# Nanobody variants against a four helix bundle protein

The target was a four helix bundle protein from Bacteroidota.

Target sequence: MNSARNFRKYKVWQDAVDFATLVYEVTSKLPWFEKKGLCDQLQRAAVSISSNIAEGSAKPSDVEFAHFLDHSIGSAFEVETQLLIAKNVKYLTPELYQELLFKLEEIEKQLHGLSNTLRKENS

Starting nanobody, numbered sequentially along the chain: QVQLQESGGGLVQPGSSLRLSCAASGFSFLLYYMHWVRQAPGKGPEWVSIISLFSNIINYATSVKGRFSISRDNPSKTLYLQMNSLRPEDSAVYYCARQFVLVPGSPSVEALDYRGQGTQVTVSS

The predicted pose of the binder on its target:
Amino acid sequence: MNSARNFRKYKVWQDAVDFATLVYEVTSKLPWFEKKGLCDQLQRAAVSISSNIAEGSAKPSDVEFAHFLDHSIGSAFEVETQLLIAKNVKYLTPELYQELLFKLEEIEKQLHGLSNTLRKENS
Amino acid sequence: QVQLQESGGGLVQPGSSLRLSCAASGFSFLLYYMHWVRQAPGKGPEWVSIISLFSNIINYATSVKGRFSISRDNPSKTLYLQMNSLRPEDSAVYYCARQFVLVPGSPSVEALDYRGQGTQVTVSS
């Protein structure tokens, strides 16, 4: 029987929520015409990172949880791509882009670490 | 309301250590690069150090490099300055200041956003 999981205790979940919050704050300063464009895409992808961690934690098996972490990683790659586009079109300074990318890569490392742990326990 | 509250100063002997704190409230701490700046009597402000949002970029003035260490704790919205091997020339009022991340360029020390009263550090034999 799986021990009761509390997703609120996962550092990666807390980091992902904070990261998504920061994405909202940054994108609120972008041009109004991006509200339905790049802002919307960034916000949805960033929220999905944390949402998939929380949803996966409720799954009955560690393998199912690990698959949801794979979806979180996919959303993180989507955000990474969209941040690069935002930098290239000058919506982000190169310095802010590097700060956001640094944090996103730390989240990705945590996601991979947790997923690997979950899969090893089932080997 | 935006607040920055510096603390941790005091009167110490040369070679001593002090740890300054800057408690932030009323704003999104993660949207700001944070600075320490000091001002001695009769002098203009002197930039001391900067720390980026996630502490991956840190710089110091040459006068303090190797002796001072800046850090930030984002969950508690607190900025720190660990000052070691203090010298009489470090005596000053120390201020924390913020720099909004979307403001381009490197602002002058006079253009940084100061909100606190500062904390006095006095190093005397």

All structures and effects on binding described here were inferred by computation, and none was observed in an experiment.

## CDR1 and CDR2 side chains

Introducing Y33V produced a decline in predicted binding. In the starting design, Tyr33 of the binder's CDR1 rested against target Glu99, whereas the valine variant could not be placed on the target with confidence. A short, branched side chain probably could not reach as far as the aromatic ring, and it offered no hydroxyl group. The starting design remained the current lead.

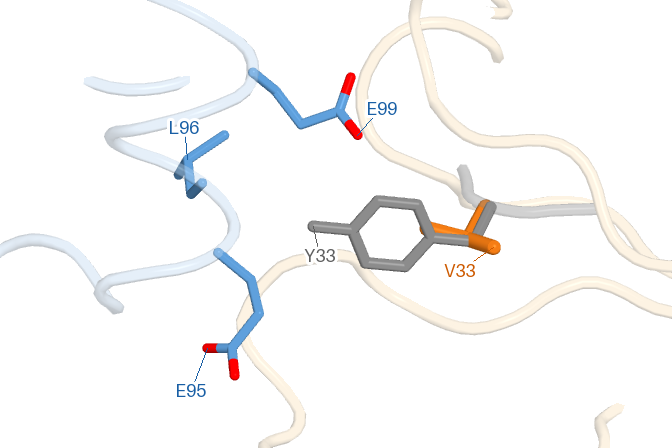
Y33V near target Glu95, Leu96 and Glu99, with the old side chain in gray, the new one in orange and the target residues in blue. Dashes in these pictures mark polar contacts in a single prediction; the text goes by what most predictions agree on, which may be fewer bonds.

The model indicated that F54I, in CDR2, weakened the interface. Binder Phe54 lay against target Leu22, Glu99, Phe102 and Lys103, and its backbone formed a hydrogen bond to Glu99. With isoleucine, no reliable binding geometry emerged. Both side chains are hydrophobic, so the result suggested that the size and flat shape of the ring mattered. Phe54 was retained.

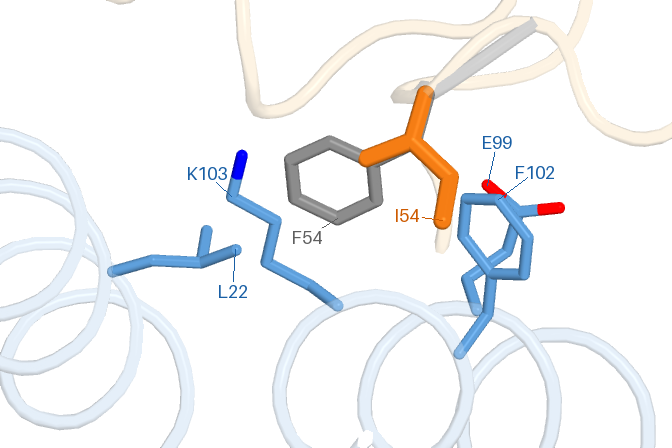
F54I laid onto the earlier design's pose, with target Leu22, Glu99, Phe102 and Lys103.

## The CDR3 and CDR2 loops

With L112V, the binder's predicted hold on the target was essentially unchanged. Neither leucine nor valine at this CDR3 position made a lasting contact with the target, so shortening the side chain presumably had little to disturb. The change was not carried forward.

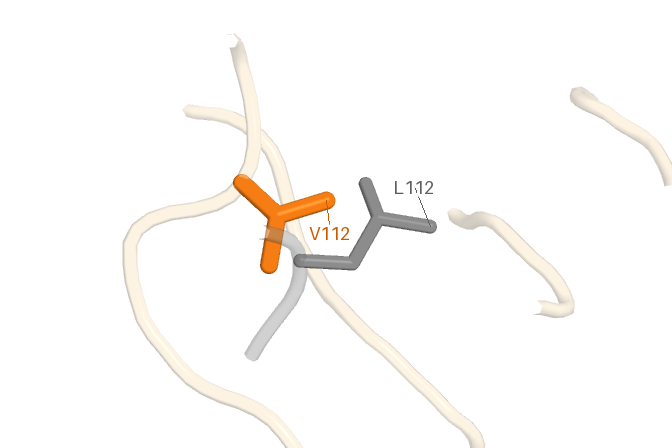
L112V, with no target residue near enough to be drawn.

Introducing L102F, also in CDR3, gave a large improvement in predicted binding. Binder Leu102 had leaned on target Lys29 and Leu96, and phenylalanine kept the same partners. A lysine has a run of methylene groups beneath its charged tip, and together with a leucine these can form a nonpolar surface. The broader ring probably covered that surface more fully. This variant became the current lead.

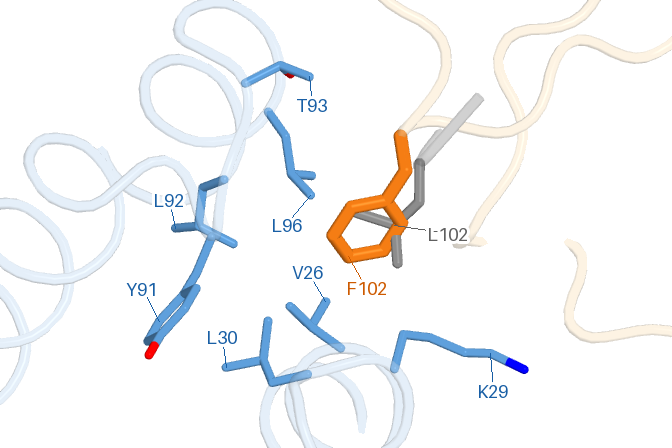
L102F among target Val26, Lys29, Leu30, Leu92 and Leu96.

According to the model, F54D greatly weakened the interface. The CDR2 ring that had touched target Leu22, Glu99, Phe102 and Lys103 gave way to a small carboxylate, and the complex could no longer be modelled with confidence. Aspartate would supply little nonpolar surface, be costly to strip of water and bring a negative charge close to target Glu99. The change was set aside.

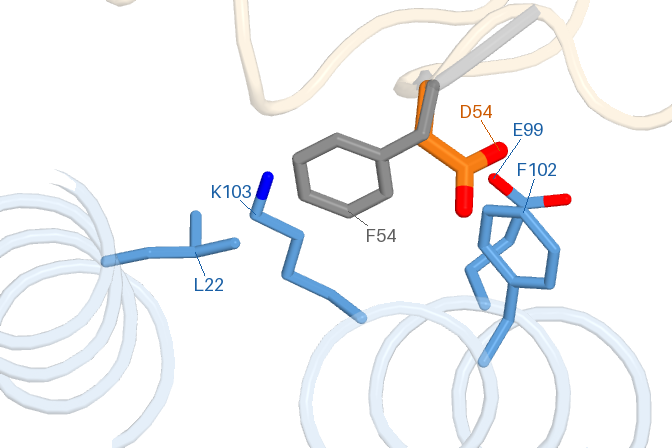
F54D superimposed on the earlier design's pose, beside target Leu22, Glu99, Phe102 and Lys103.

With F102M, the binder's computed hold loosened. Methionine in CDR3 still touched target Leu96 but lacked the ring's contact with Lys29, and in CDR2 the hydrogen bond from binder Asn56 to target Glu99 disappeared. A slender, flexible chain seemed a poorer match for this surface than a rigid ring, even though both were nonpolar. The current lead kept its phenylalanine.

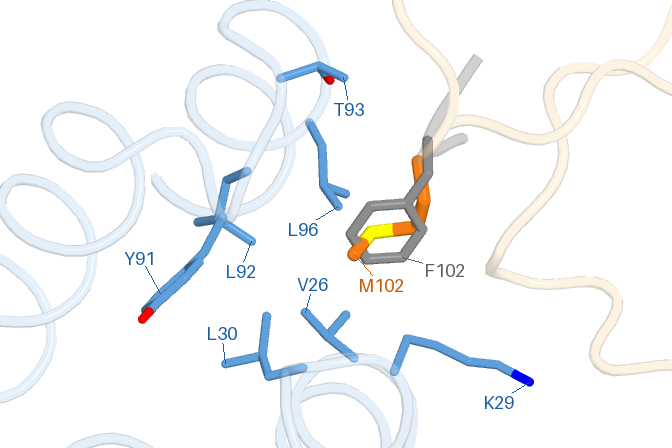
F102M with target Val26, Lys29, Leu30, Leu92 and Leu96.

Introducing N56R in CDR2 led to a decline in predicted binding. Binder Asn56 had hydrogen-bonded to target Glu99 and rested on the target's Phe102. Arginine formed a salt bridge with Glu99 and lay along target Gln98 and Phe102, while binder Ser52 gained packing against Glu99. These contacts looked favorable and did not explain the result. One possibility was that ordering and desolvating a long, charged side chain cost more than the ion pair returned. Asn56 stayed.

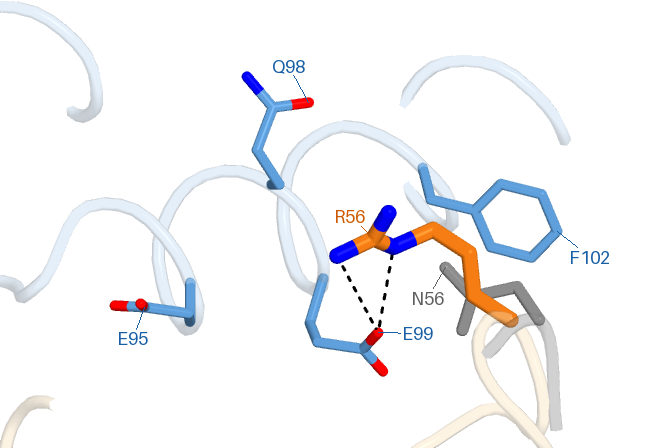
N56R beside target Glu95, Gln98, Glu99 and Phe102.

The model showed a much weaker interface for F54Y. The change merely added a hydroxyl to the CDR2 ring that had nestled among target Leu22, Glu99, Phe102 and Lys103, yet it left no dependable pose. The site may have had no room beyond the ring's tip, or no partner for a buried polar group. Aromatic character alone appeared insufficient, and the binder kept Phe54.

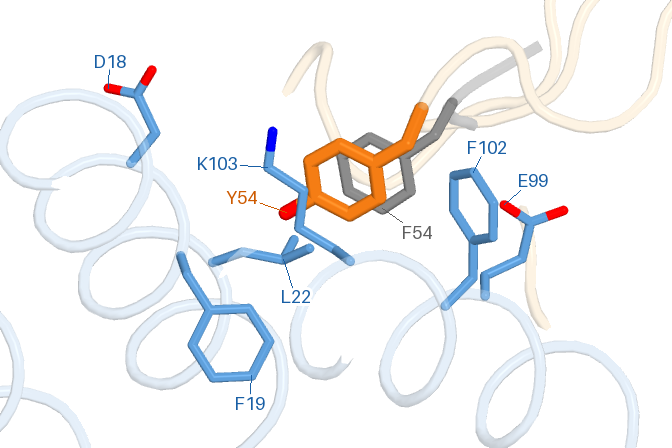
F54Y among target Asp18, Phe19, Leu22, Glu99, Phe102 and Lys103.

With F102Q, the predicted hold on the target loosened sharply. In CDR3, glutamine gave up the ring's contact with target Lys29, touched Thr93 and Leu96, and made a hydrogen bond to the backbone of target Tyr91. Meanwhile, target Glu99 lost its hydrogen bonds to binder Asn56 and to the backbone of binder Leu53. The new polar bond apparently could not repay the loss of aromatic packing and the disturbance in CDR2, and the variant was dropped.

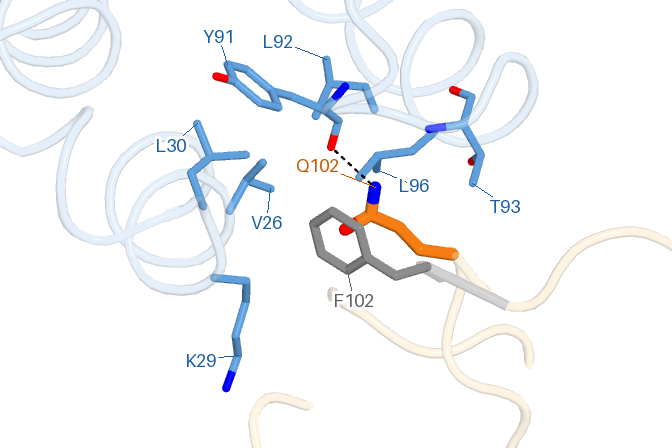
F102Q with target Lys29, Tyr91, Thr93 and Leu96.

## Around target Glu25 and Glu99

Introducing L31G in CDR1 caused a steep decline in predicted binding. Binder Leu31 had sat against target Glu25, and without that side chain the binder's placement became uncertain. Glycine both removes packing surface and frees the backbone to adopt more conformations, and either effect could have contributed. Leu31 was retained.

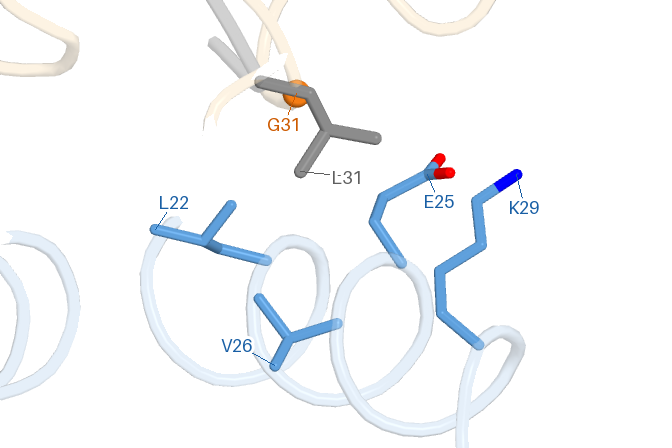
L31G near target Leu22, Glu25, Val26 and Lys29.

The model indicated that S52L, in CDR2, strengthened the interface. Binder Ser52 had hydrogen-bonded to target Glu99, and leucine packed against that residue instead. Elsewhere, binder Leu31 gained contact with target Val26, while binder Tyr33 lost its packing on Glu99. Because other CDR2 groups already bonded to this glutamate, the serine hydroxyl may have been worth less than a nonpolar cover for the glutamate's methylene groups. The variant, carrying S52L/L102F, became the current lead.

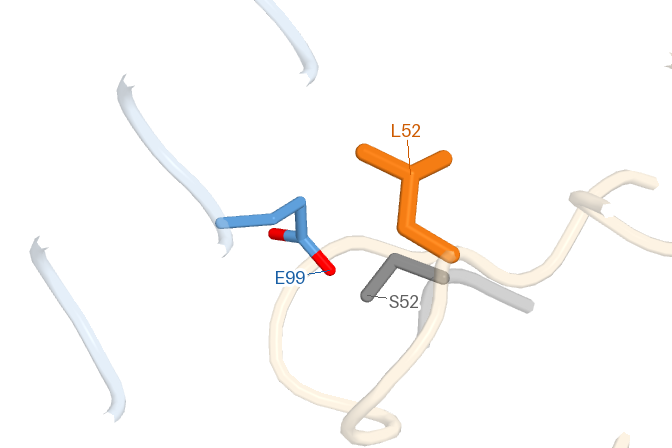
S52L beside target Glu99.

With I57E, the binder's modelled hold became far looser. Ile57 in CDR2 had only grazed target Glu99, and the glutamate variant yielded no trustworthy arrangement of the complex. Since there was little packing to lose, repulsion between the new carboxylate and Glu99 was a plausible cause. The change was not adopted.

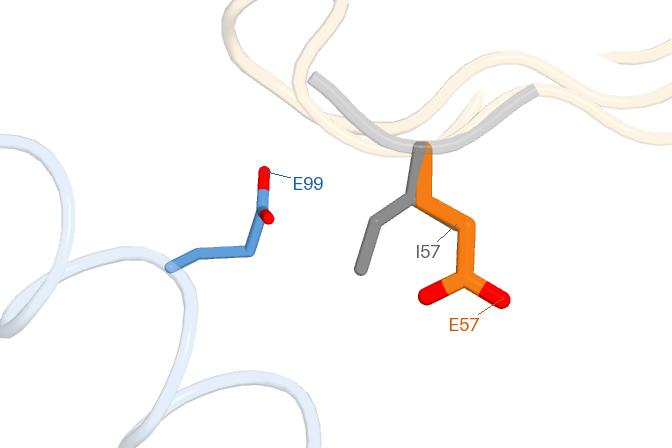
I57E laid onto the earlier design's pose, with target Glu99.

## The margins of the interface

Introducing G105P in CDR3 brought an improvement in predicted binding. Binder Gly105 had made no persistent contact, whereas proline rested on target Glu95. Proline also restricts the backbone, so it may have steadied the loop in a suitable shape.

Contacts shifted in the other loops too. Binder Leu30 met target Leu22, and binder Ser55 formed hydrogen bonds to target Glu99 through both backbone and side chain. In exchange, binder Ser28 lost its bond to target Glu25, and binder Asn56 let go of target Glu99 and Phe102. The benefit may therefore have come partly from a resettling of the whole interface. The current lead now carried S52L/L102F/G105P.

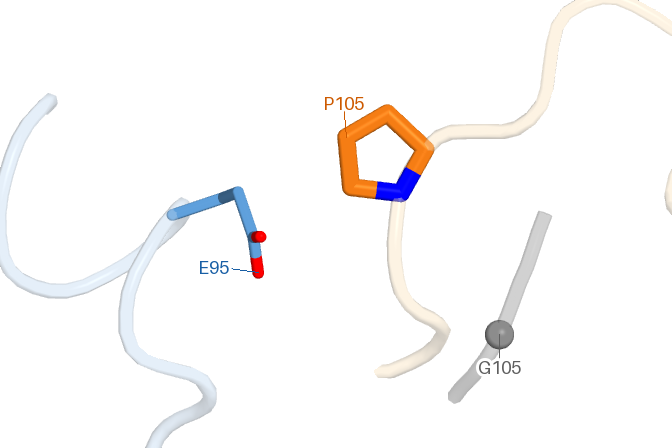
G105P beside target Glu95, with the old binder laid onto the new pose.

In the model, I57H left the interface about as strong as before. Histidine, like isoleucine, only brushed target Glu99 from CDR2. Its tolerance at a position where glutamate had fared poorly suggested that negative charge was the difficulty, and that isoleucine itself contributed little. The current lead kept Ile57.

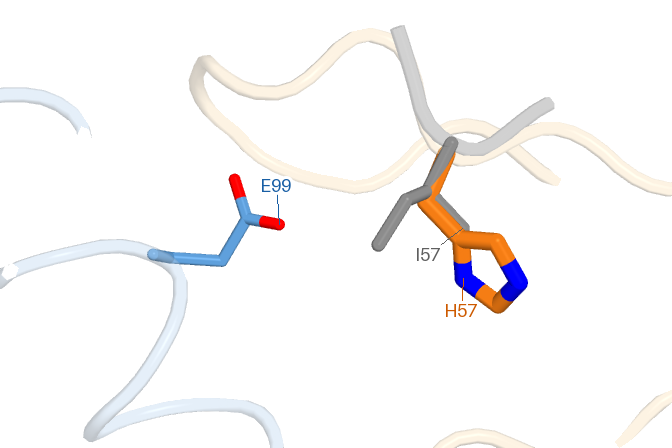
I57H near target Glu99.

With L30R in CDR1, the predicted hold on the target loosened. Binder Leu30 had touched target Leu22. Arginine preserved that contact, formed salt bridges with target Asp18 and Glu25, and hydrogen-bonded to the backbone of Asp18, while binder Ser28 regained its bond to Glu25. The contacts alone did not account for the decline. As at binder position 56, ion pairs competing with water may have returned too little to pay for immobilizing an arginine. The binder retained Leu30.

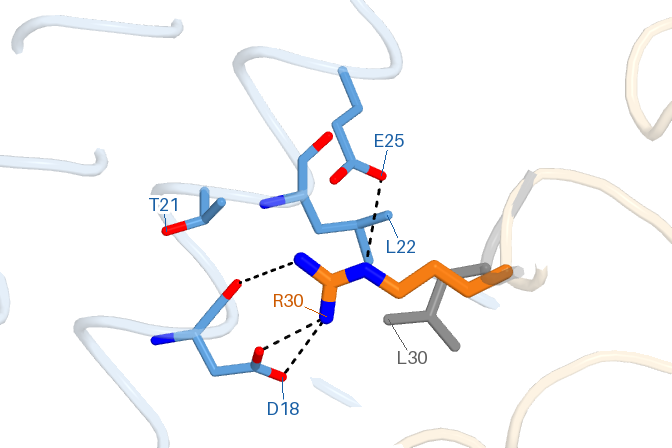
L30R with target Asp18, Thr21, Leu22 and Glu25.

## The nonpolar patches facing CDR2 and CDR3

Introducing F54I into the current lead produced a large decline in predicted binding. Isoleucine kept the backbone hydrogen bond to target Glu99 and still met target Phe102 and Lys103, but it lost the ring's packing against Leu22 and Glu99. The shorter, branched side chain apparently could not span the site to reach Leu22. The direction of the effect matched that seen in the starting design, and Phe54 stayed in CDR2.

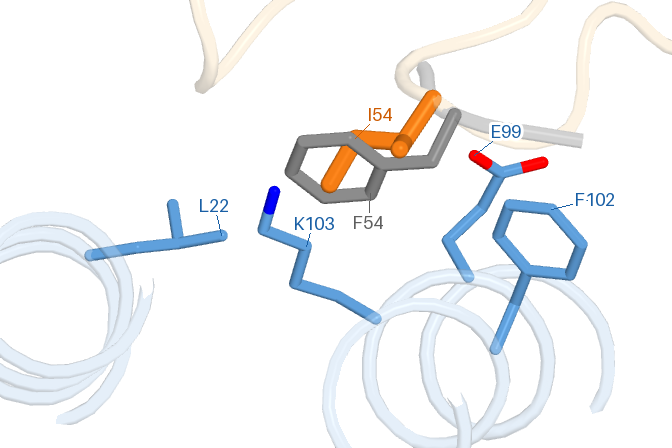
F54I among target Leu22, Glu99, Phe102 and Lys103.

The model indicated that F102Y severely weakened the interface. In the current lead, binder Phe102 of CDR3 was seated among target Val26, Lys29, Leu30, Leu92 and Leu96. Tyrosine hydrogen-bonded to the backbone of Val26 and kept contact with Lys29, Leu92 and Leu96, but no longer packed against Val26 or Leu30. Binder Tyr33 also lost a hydrogen bond to the backbone of target Leu96, although binder Ser28 gained one to target Glu25. Accommodating the hydroxyl probably displaced the ring from its nonpolar seat. The change was not kept.

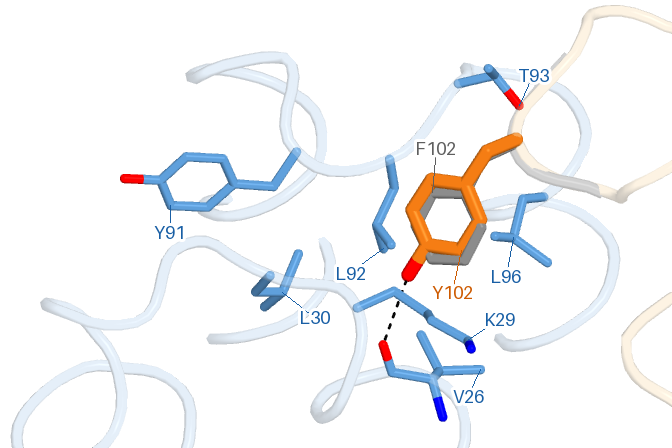
F102Y among target Val26, Lys29, Leu30, Leu92 and Leu96.

## The interface as a whole

The best design of the series carried S52L/L102F/G105P. Its predicted binding was far better than that of the starting nanobody, and its interface was modelled with confidence.

Final sequence: QVQLQESGGGLVQPGSSLRLSCAASGFSFLLYYMHWVRQAPGKGPEWVSIILLFSNIINYATSVKGRFSISRDNPSKTLYLQMNSLRPEDSAVYYCARQFVFVPPSPSVEALDYRGQGTQVTVSS

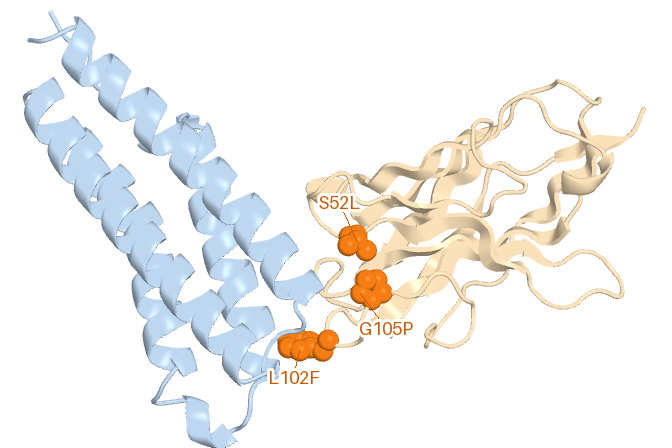
The whole final complex, with the target in pale blue, the binder in pale orange and the side chains that differ from the start as orange spheres.

Above all, the predictions favored phenylalanine at binder positions 54 and 102. The CDR2 ring lay among target Leu22, Glu99, Phe102 and Lys103, and the CDR3 ring among target Val26, Lys29, Leu30, Leu92 and Leu96. Every alternative tried at these positions ranked lower, whether aliphatic, polar or as similar as tyrosine.

Around target Glu99, the favored arrangement combined hydrogen bonds from Ser55 and the backbone of binder residues 53 to 55 with nonpolar packing from Leu52. In CDR1, the predictions preferred leucine to glycine at position 31, against target Glu25 and Val26, and tyrosine to valine at position 33, where it reached the backbone of target Leu96. In CDR3 they preferred a rigid proline at position 105, against target Glu95. Binder Phe100, Val101 and Pro104 added packing on target Lys29, Leu96 and Thr93, respectively, but were never varied.

The changes to avoid, by these predictions, were an acidic side chain at binder position 54 or 57, near target Glu99, a hydroxyl on the ring at 54 or 102, and arginine at 30 or 56. Although the target surface carried many charges, the models favored close-fitting nonpolar side chains over added salt bridges.